# Side-chain chemistry of a minibinder against a fructose transporter IIA subunit

This site on the fructose PTS transporter subunit IIA of Lactiplantibacillus pentosus poses a problem of mixed chemistry. Its loops and helices present leucine, isoleucine and methionine side chains among histidines, asparagines and charged groups. A binder has to cover nonpolar surface without leaving the neighbouring polar atoms cut off from both water and bonding partners.

The target sequence is: MSMNKEKVAIVTRLQLDAVDKKTAIKQIVEYLKVENFVTDKAKFIKEVFERENILPTYIGHEIGLPHSQSDSVSKPVVAIGRLMHPIVWNDENKVKLIFLIAVPKKHKDNIHLKIIAKLSRMLMHEDFRQILLVEGDEKVREIMLKEGSLIE

The starting design, a helical minibinder of 72 residues, is: NEEEEESESNKEFAMEIYENFMKNAKKKLKKLMKKLKKSGDDEDVKEEIFNTLKAIIEEADYYMDVLLSALQ

Co-folded model of the target and the binder:
């Protein structure tokens, strides 16, 4: 019954046409609202930027990992945004792939940080990154689910 | 060979993740230390520094684990 309760959902927005970080994040959160992962769009956007403003989440190879633990999130989700053109994330760093990580606030064990670590380990592999950069929604969701390790 | 190149590439990317994180952390702390100096030890700025250090410590631990996993 609750076997999938702890699963992290994967959603994809692979043709984002945003010119900057704020617009890209807002577009992704709007989709999460439409898909019922986020209940209060404005509050969640604010919380993501509050965390991003502490330290930018750029990790190299044009990848950003914006995230927040929030009462505005109904269940854990990773939204994979792929921009049509790289955008400035911080200083001279540009991002083409965004992994927006949203988890409900009631977890004590920093589950979002565990997801970030697992994503980082997967992203170190060039063939994995290439799939995310060129393939469509079905293939991207397939490879993310096959990895299964985001939760565990 | 291909296995050696992929393993070295994974190590380099894991190090890059850690290095980018630490570079951004250092830059942020330098900016905050200047802000504290200008503010005359404002308590709100001290709290901002504390929260930044806490975030750095918590996240660095996870990126260190990523780096260690690439070395194996």

All structures and binding effects described here are computed rather than measured. Each round mutates the running best, and its mutations are carried forward only if the variant ranks higher. Mutated positions always belong to the binder.

(1) N10→I + K28→I replaces two polar residues on helix 1. N10 lies against target M124 and hydrogen-bonds to H125, while K28 bonds to the target's N53 backbone and touches I54 and L55. The variant ranks lower. It cannot be placed reliably on the target, possibly because isoleucine can make neither hydrogen bond.

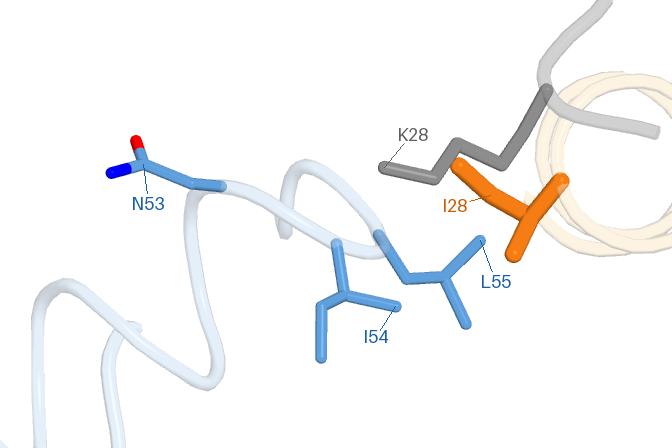
K28→I beside target N53, I54 and L55, with the old side chain gray, the new one orange and target residues blue. Each close-up shows one of several predicted models, with close polar atoms joined by dashes; only those that persist from model to model count as bonds in the text.

(2) In F13→Y + E16→Y + K27→R, F13 starts among target G60, H61, L123 and M124, E16 grazes the target's I59–H61 loop, and K27 pairs with target D91. The ranking is essentially unchanged. Y13 bonds to the target's I59 backbone, Y16 covers I59 and G60, and R27 keeps the salt bridge. Binder Y63 loses its contact with target I59, which may offset the gains.

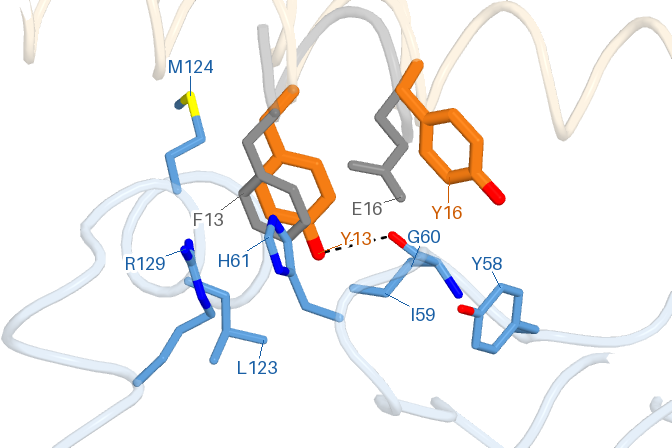
F13→Y + E16→Y near target I59, G60, H61 and M124.

(3) E6→Y + E16→G removes two glutamates, the first near the like charge of target D127 and the second at the edge of the target's I59–H61 loop. Predicted binding stays about level. Y6 rests on target H125 and hydrogen-bonds to it, while G16 has no steady partner. Neither glutamate appears essential.

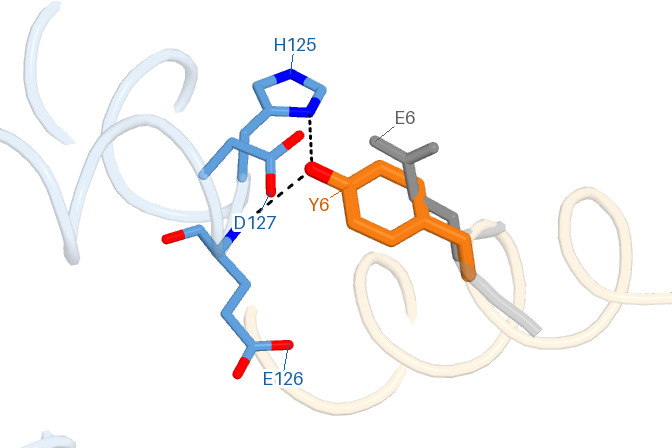
E6→Y beside target H125, E126 and D127.

(4) F21→L + N24→Y + Y62→V redistributes the aromatic rings. On the target, F21 touches L55, N24 touches P56, and Y62 spans L113, K114 and A117. The combination is predicted to improve binding and becomes the running best. Y24 lies against target P56 and N90 and hydrogen-bonds to N90 and N93. This plausibly outweighs the lighter contacts of L21 and V62, although no mutation is tested alone.

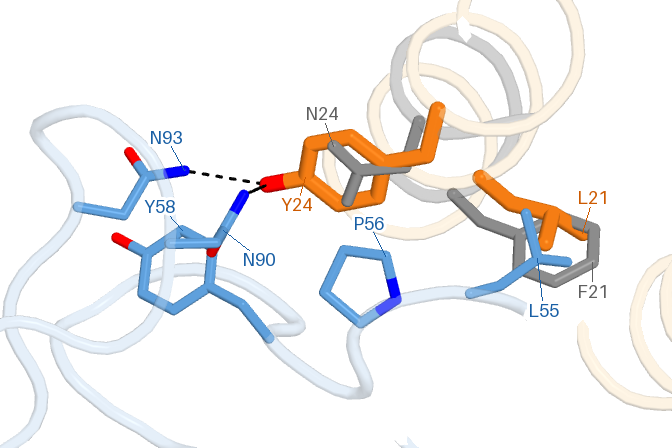
N24→Y + F21→L with target L55, P56, N90 and N93.

(5) E16→L + E58→I + Y63→S alters a glutamate skimming target G60 and H61, another resting on target L113, and the tyrosine on target I116. This design ranks far lower, and no dependable binding geometry emerges. Serine is probably too small to cover I116, though the loss of two surface charges may also matter.

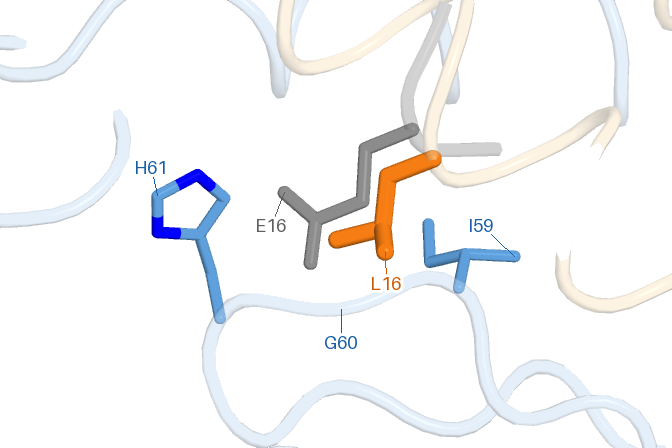
E16→L beside target I59, G60 and H61.

(6) F13→Y + I17→W + Y24→F acts along helix 1. On the target, F13 meets H61, L123 and M124, I17 meets I59, and Y24 bonds to N90 and N93. Predicted binding is greatly impaired. Y13 gains a bond to the target's I59 backbone but leaves L123, W17 reaches target S120 as well as I59, and F24 makes only glancing contacts. Binder Y63 also parts from target I116, suggesting that tryptophan crowds the interface.

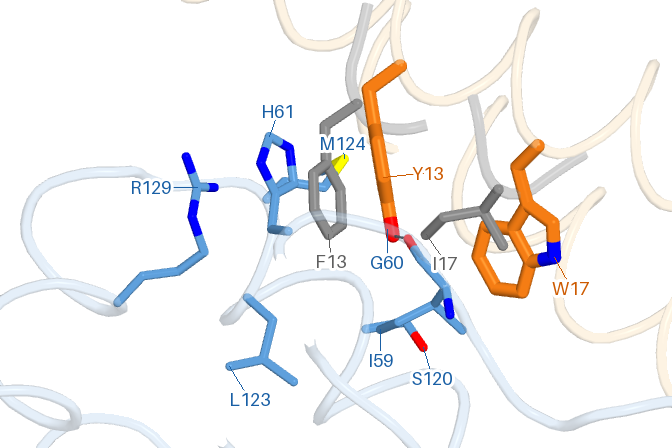
F13→Y + I17→W among target I59, H61, S120 and M124.

(7) F13→Y + A70→L enlarges two residues that touch target M124, with F13 also meeting H61 and L123. The pair ranks lower. Y13 again trades target L123 for the I59 backbone bond, and L70 stays on M124. That trade or the added bulk could be responsible, but the contacts do not settle which.

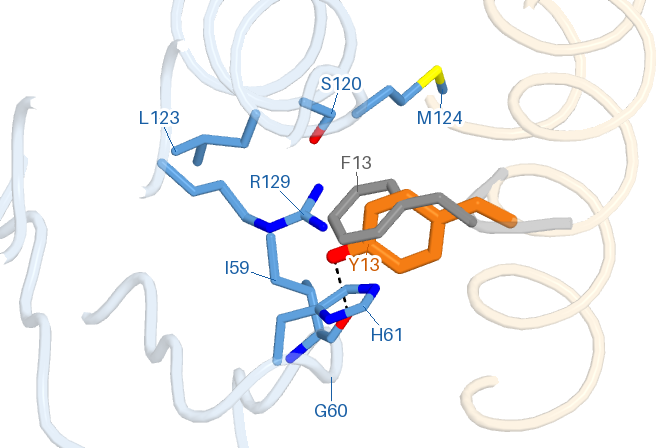
F13→Y with target I59, H61, L123 and M124.

(8) E6→Q + N20→D + E59→L rearranges charge. E6 bonds to target H125 near D127, N20 brushes target Y58–G60, and E59 forms a salt bridge with target R51. The mutations are predicted to impair binding severely, and the complex has no reliable arrangement. Leucine cannot pair with R51, and aspartate may be costly to bury beside the loop.

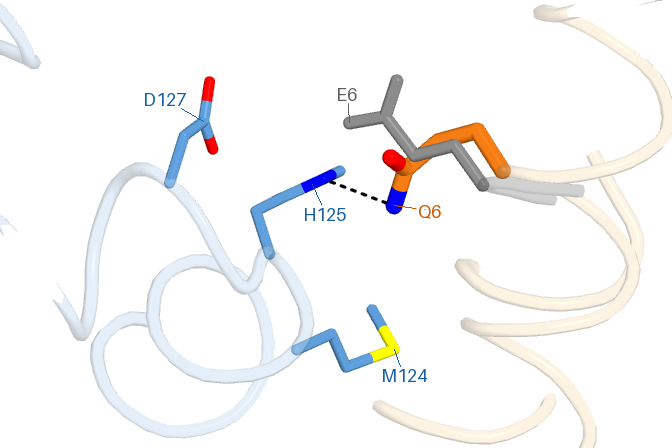
E6→Q near target M124, H125 and D127.

(9) N10→R + I57→K introduces two positive charges, where N10 touches target M124 and I57 has no steady partner on the target. The variant ranks higher and is carried forward. R10 extends across target M124 and H125, binder E6 loses its bond to H125, and K57 stays out of the interface. Arginine's reach is a plausible cause, but an indirect benefit from lysine cannot be excluded.

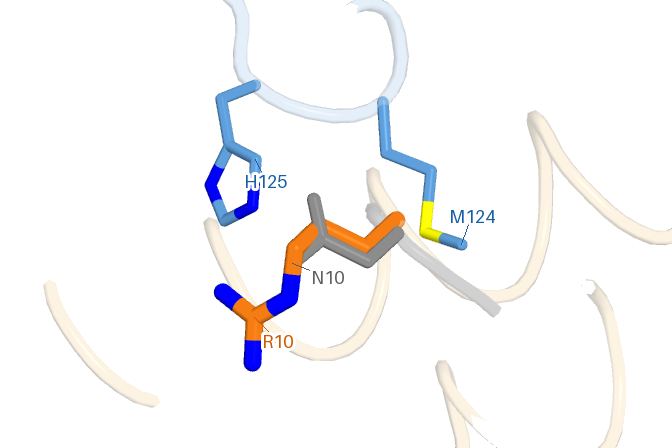
N10→R beside target M124 and H125.

(10) A55→Y + Y63→F + A70→L changes helix 2, where A55 grazes target I54, Y63 covers target I116 and A70 meets target M124. The result ranks far lower. Y55 lies on target R51 and I54, and F63 and L70 keep the old partners, but binder V66 leaves target S120. These modest shifts explain little; crowding at the former alanines or the missing hydroxyl may contribute.

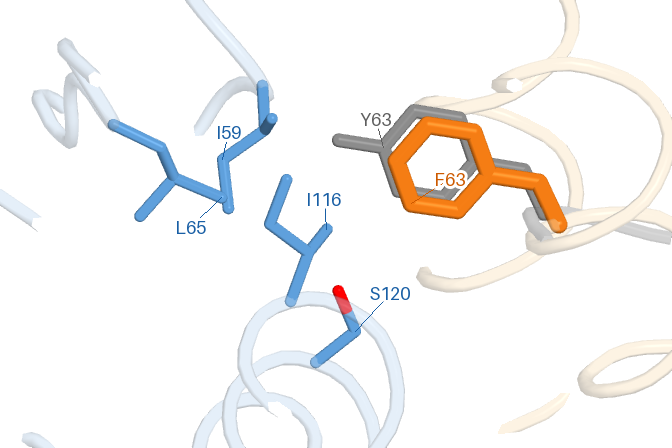
Y63→F with target I59, L65, I116 and S120.

(11) Before F13→Y + K28→L + I56→V, F13 touches target H61, L123, M124 and R129, K28 engages the target's N53 backbone and I54, and I56 skims target L55. The ranking hardly moves. Y13 bonds to the target backbone at I59 and G60, while L28 and V56 both settle on target L55. These gains seem to balance the lost N53 bond and L123 contact.

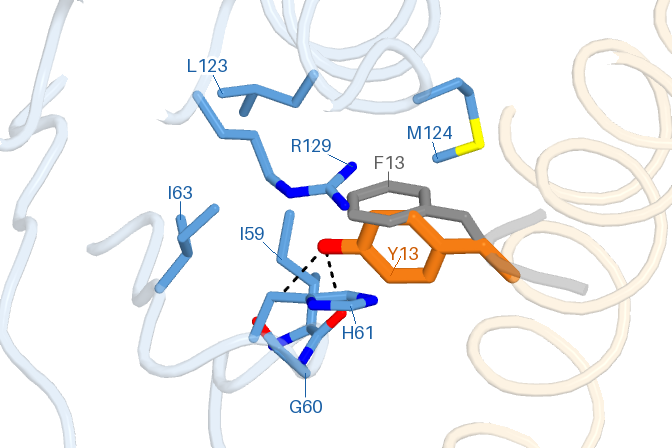
F13→Y among target I59, G60, H61, L123 and R129.

(12) Y24→F + T52→S + S69→D involves the tyrosine bonded to target N90 and N93, a threonine on target I54 and a serine on target R121. Predicted binding improves, making this the running best. F24 gives up the hydrogen bonds but nestles against target P56, Y58 and N90, S52 only grazes target I54, and D69 forms a salt bridge with R121. Both the charge pair and the ring's fit could contribute.

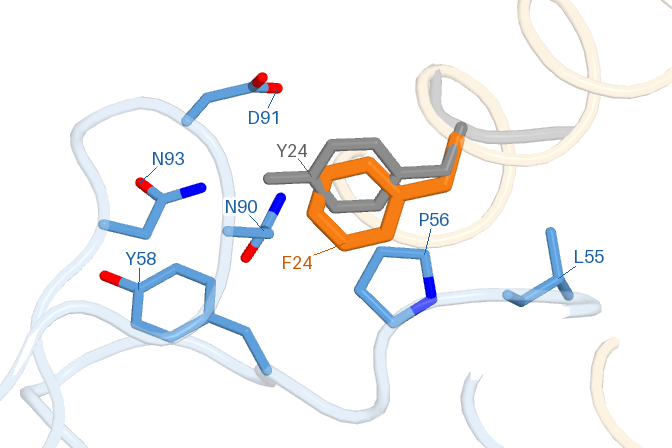
Y24→F with target P56, Y58, N90 and N93.

(13) E16→Q + F24→Y + Y63→M changes the glutamate bordering target I59–H61, the ring on target P56, Y58 and N90, and the tyrosine on target I116. The design ranks far lower. Q16 remains peripheral, Y24 bonds to target N90, D91 and N93, and M63 scarcely reaches I116. Since Y24 served in earlier running bests, the loss of Y63 is the likelier cause.

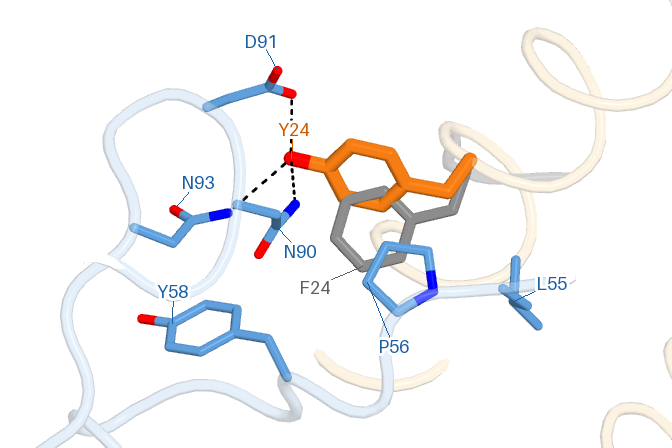
F24→Y with target P56, N90, D91 and N93.

(14) In R10→N + K28→R + V66→G, R10 initially covers target M124 and H125, K28 bonds to the target's N53 backbone, and V66 sits among target A117, S120, R121 and M124. The set is predicted to impair binding. N10 retains only M124, R28 lacks the backbone bond, and G66 makes little contact. Each loss could matter, and glycine may also loosen the helix.

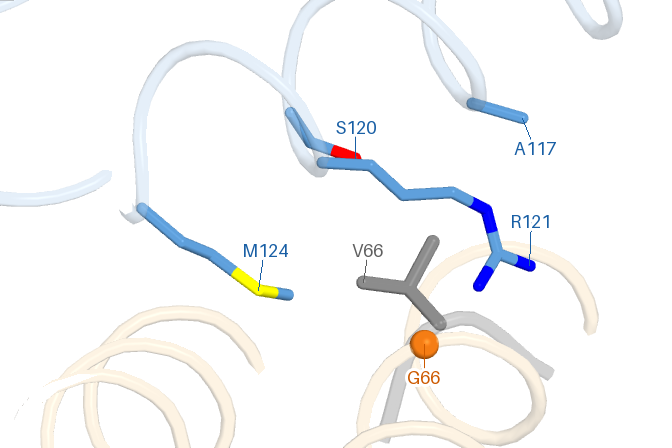
V66→G opposite target A117, S120, R121 and M124.

(15) F24→M + I56→L + Y63→R replaces the ring on target P56, Y58 and N90, the isoleucine on target L55 and the ring on target I116. It ranks lower than the running best. M24 keeps only P56, L56 adds target I54, and R63 turns toward the target's L55 and P56 backbone. The new contacts apparently fail to replace those of the two rings.

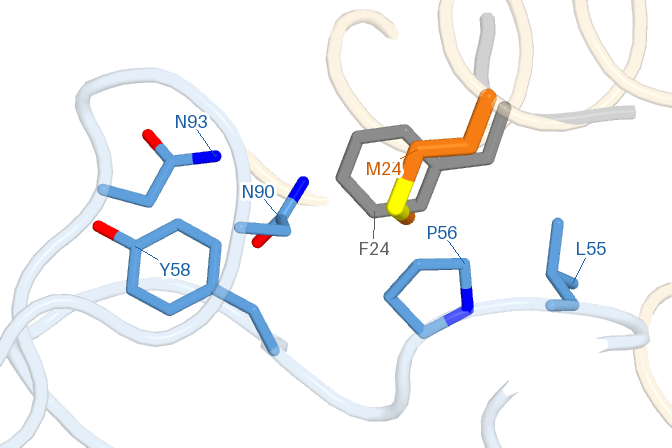
F24→M near target P56, Y58 and N90.

(16) R10→L + I56→Y + V62→Q affects three patches of the target: M124 and H125 under R10, L55 under I56, and L113 and A117 under V62. A large impairment of binding is predicted. With no trustworthy placement of the binder, the cause is uncertain, but tyrosine may be too bulky and glutamine too polar for these nonpolar partners.

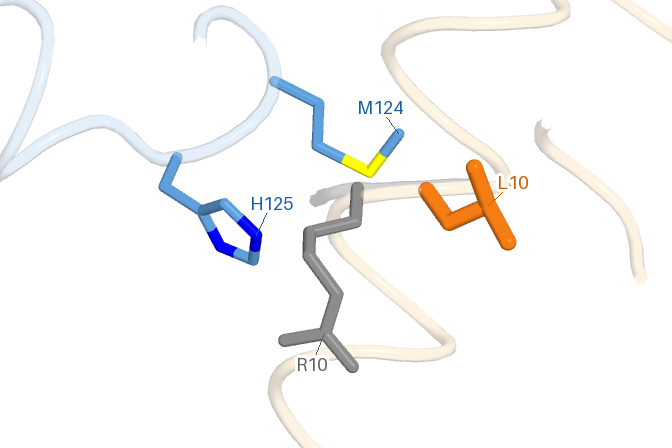
R10→L beside target M124 and H125.

(17) R10→H + D65→G exchanges the arginine on target M124 and H125 and an aspartate that just reaches target R121. No appreciable change in binding is predicted. H10 keeps both partners and adds a hydrogen bond to H125, while binder F13 slips off target I59 and G60. Histidine appears to be a workable substitute at position 10.

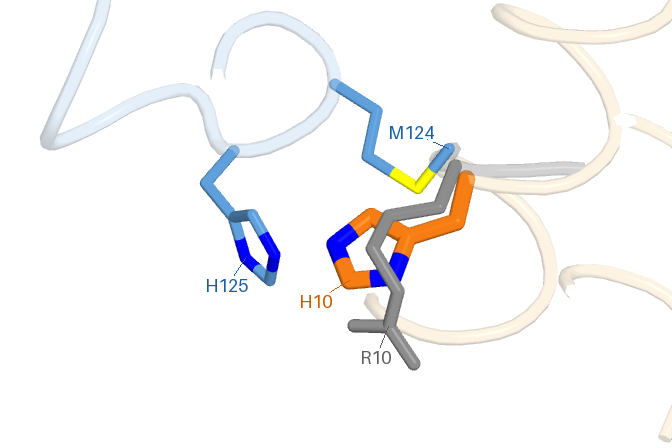
R10→H beside target M124 and H125.

(18) E16→T + N20→M + F24→Y follows one face of helix 1. On the target, E16 borders I59–H61, N20 touches Y58, and F24 meets P56, Y58 and N90. The variant ranks far lower. The binder shifts, placing T16 on target I59, M20 on target L55, T57 and I59, and Y24 on target R51, I54 and L55. Binder K27 loses its salt bridge to target D91, so the cost probably reflects the wider displacement.

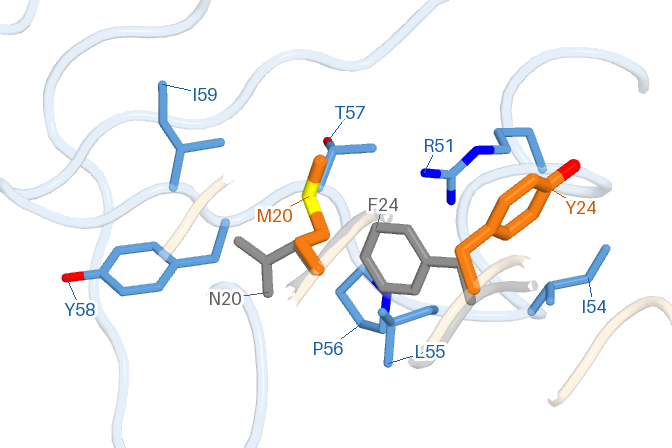
F24→Y + N20→M near target R51, I54, L55 and I59, with the old binder superimposed on the new pose.

(19) E58→L + D69→Y + A70→M replaces a glutamate on target L113, the aspartate paired with target R121 and an alanine just touching target M124. These mutations are predicted to impair binding strongly. Each new side chain rests on the same partner, but the salt bridge disappears and binder V66 also leaves R121. Added nonpolar bulk seems a poor exchange for that pairing.

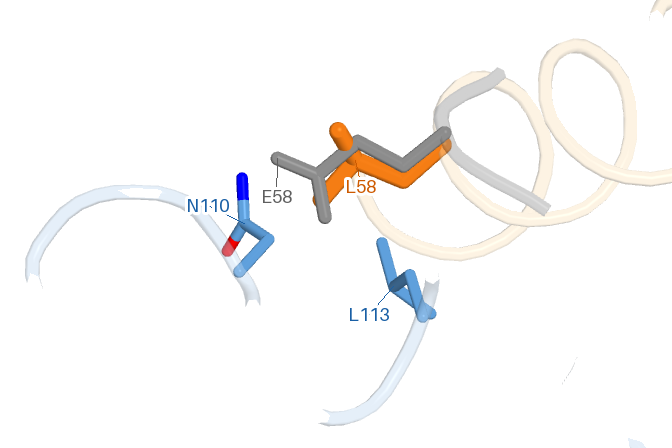
E58→L beside target N110 and L113.

The best design overall comes from round 12 and carries N10→R + F21→L + N24→F + T52→S + I57→K + Y62→V + S69→D. It ranks far higher than the starting design, and its interface is predicted with confidence.

Its sequence is: NEEEEESESRKEFAMEIYENLMKFAKKKLKKLMKKLKKSGDDEDVKEEIFNSLKAIKEEADVYMDVLLDALQ

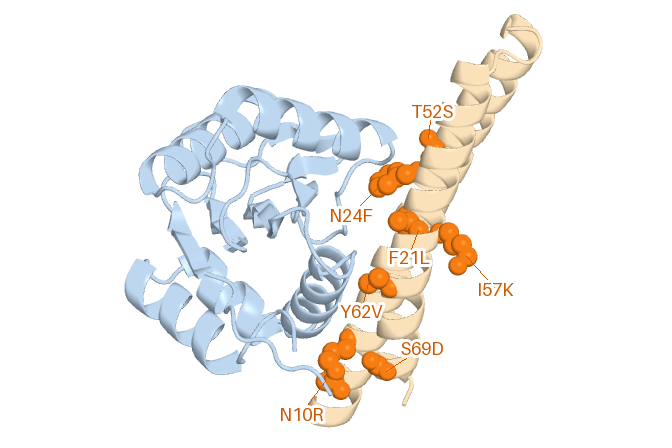
The whole final complex, with the target pale blue, the binder pale orange and side chains that differ from the start as orange spheres.

The predictions favor a closely fitted nonpolar centre bordered by polar and charged contacts, though each preference is inferred from grouped mutations. On binder helix 1, position 13 suits an aromatic ring between the target's I59–H61 loop and M124, supported by binder I17 on target I59. Position 24 suits a ring against target P56 and N90, with phenylalanine in the best design, although the outcomes for both phenylalanine and tyrosine vary with the accompanying mutations. Position 10 favors arginine or histidine across target M124 and H125.

On binder helix 2, the favored residues are tyrosine at 63 over target I116 and compact valines at 62 and 66 along the target's L113–M124 stretch. Around this centre, binder K27, E59 and D69 complement the charges of target D91, R51 and R121, respectively.

The predictions disfavor replacing binder Y63, enlarging I17 or A70, reducing V66 to glycine, putting an aliphatic residue at position 10, and removing the acids at 59 or 69. Every variant containing one of these changes ranks lower. Extra hydrogen bonds alone are no dependable route to better predicted binding, particularly when existing packing is lost alongside them.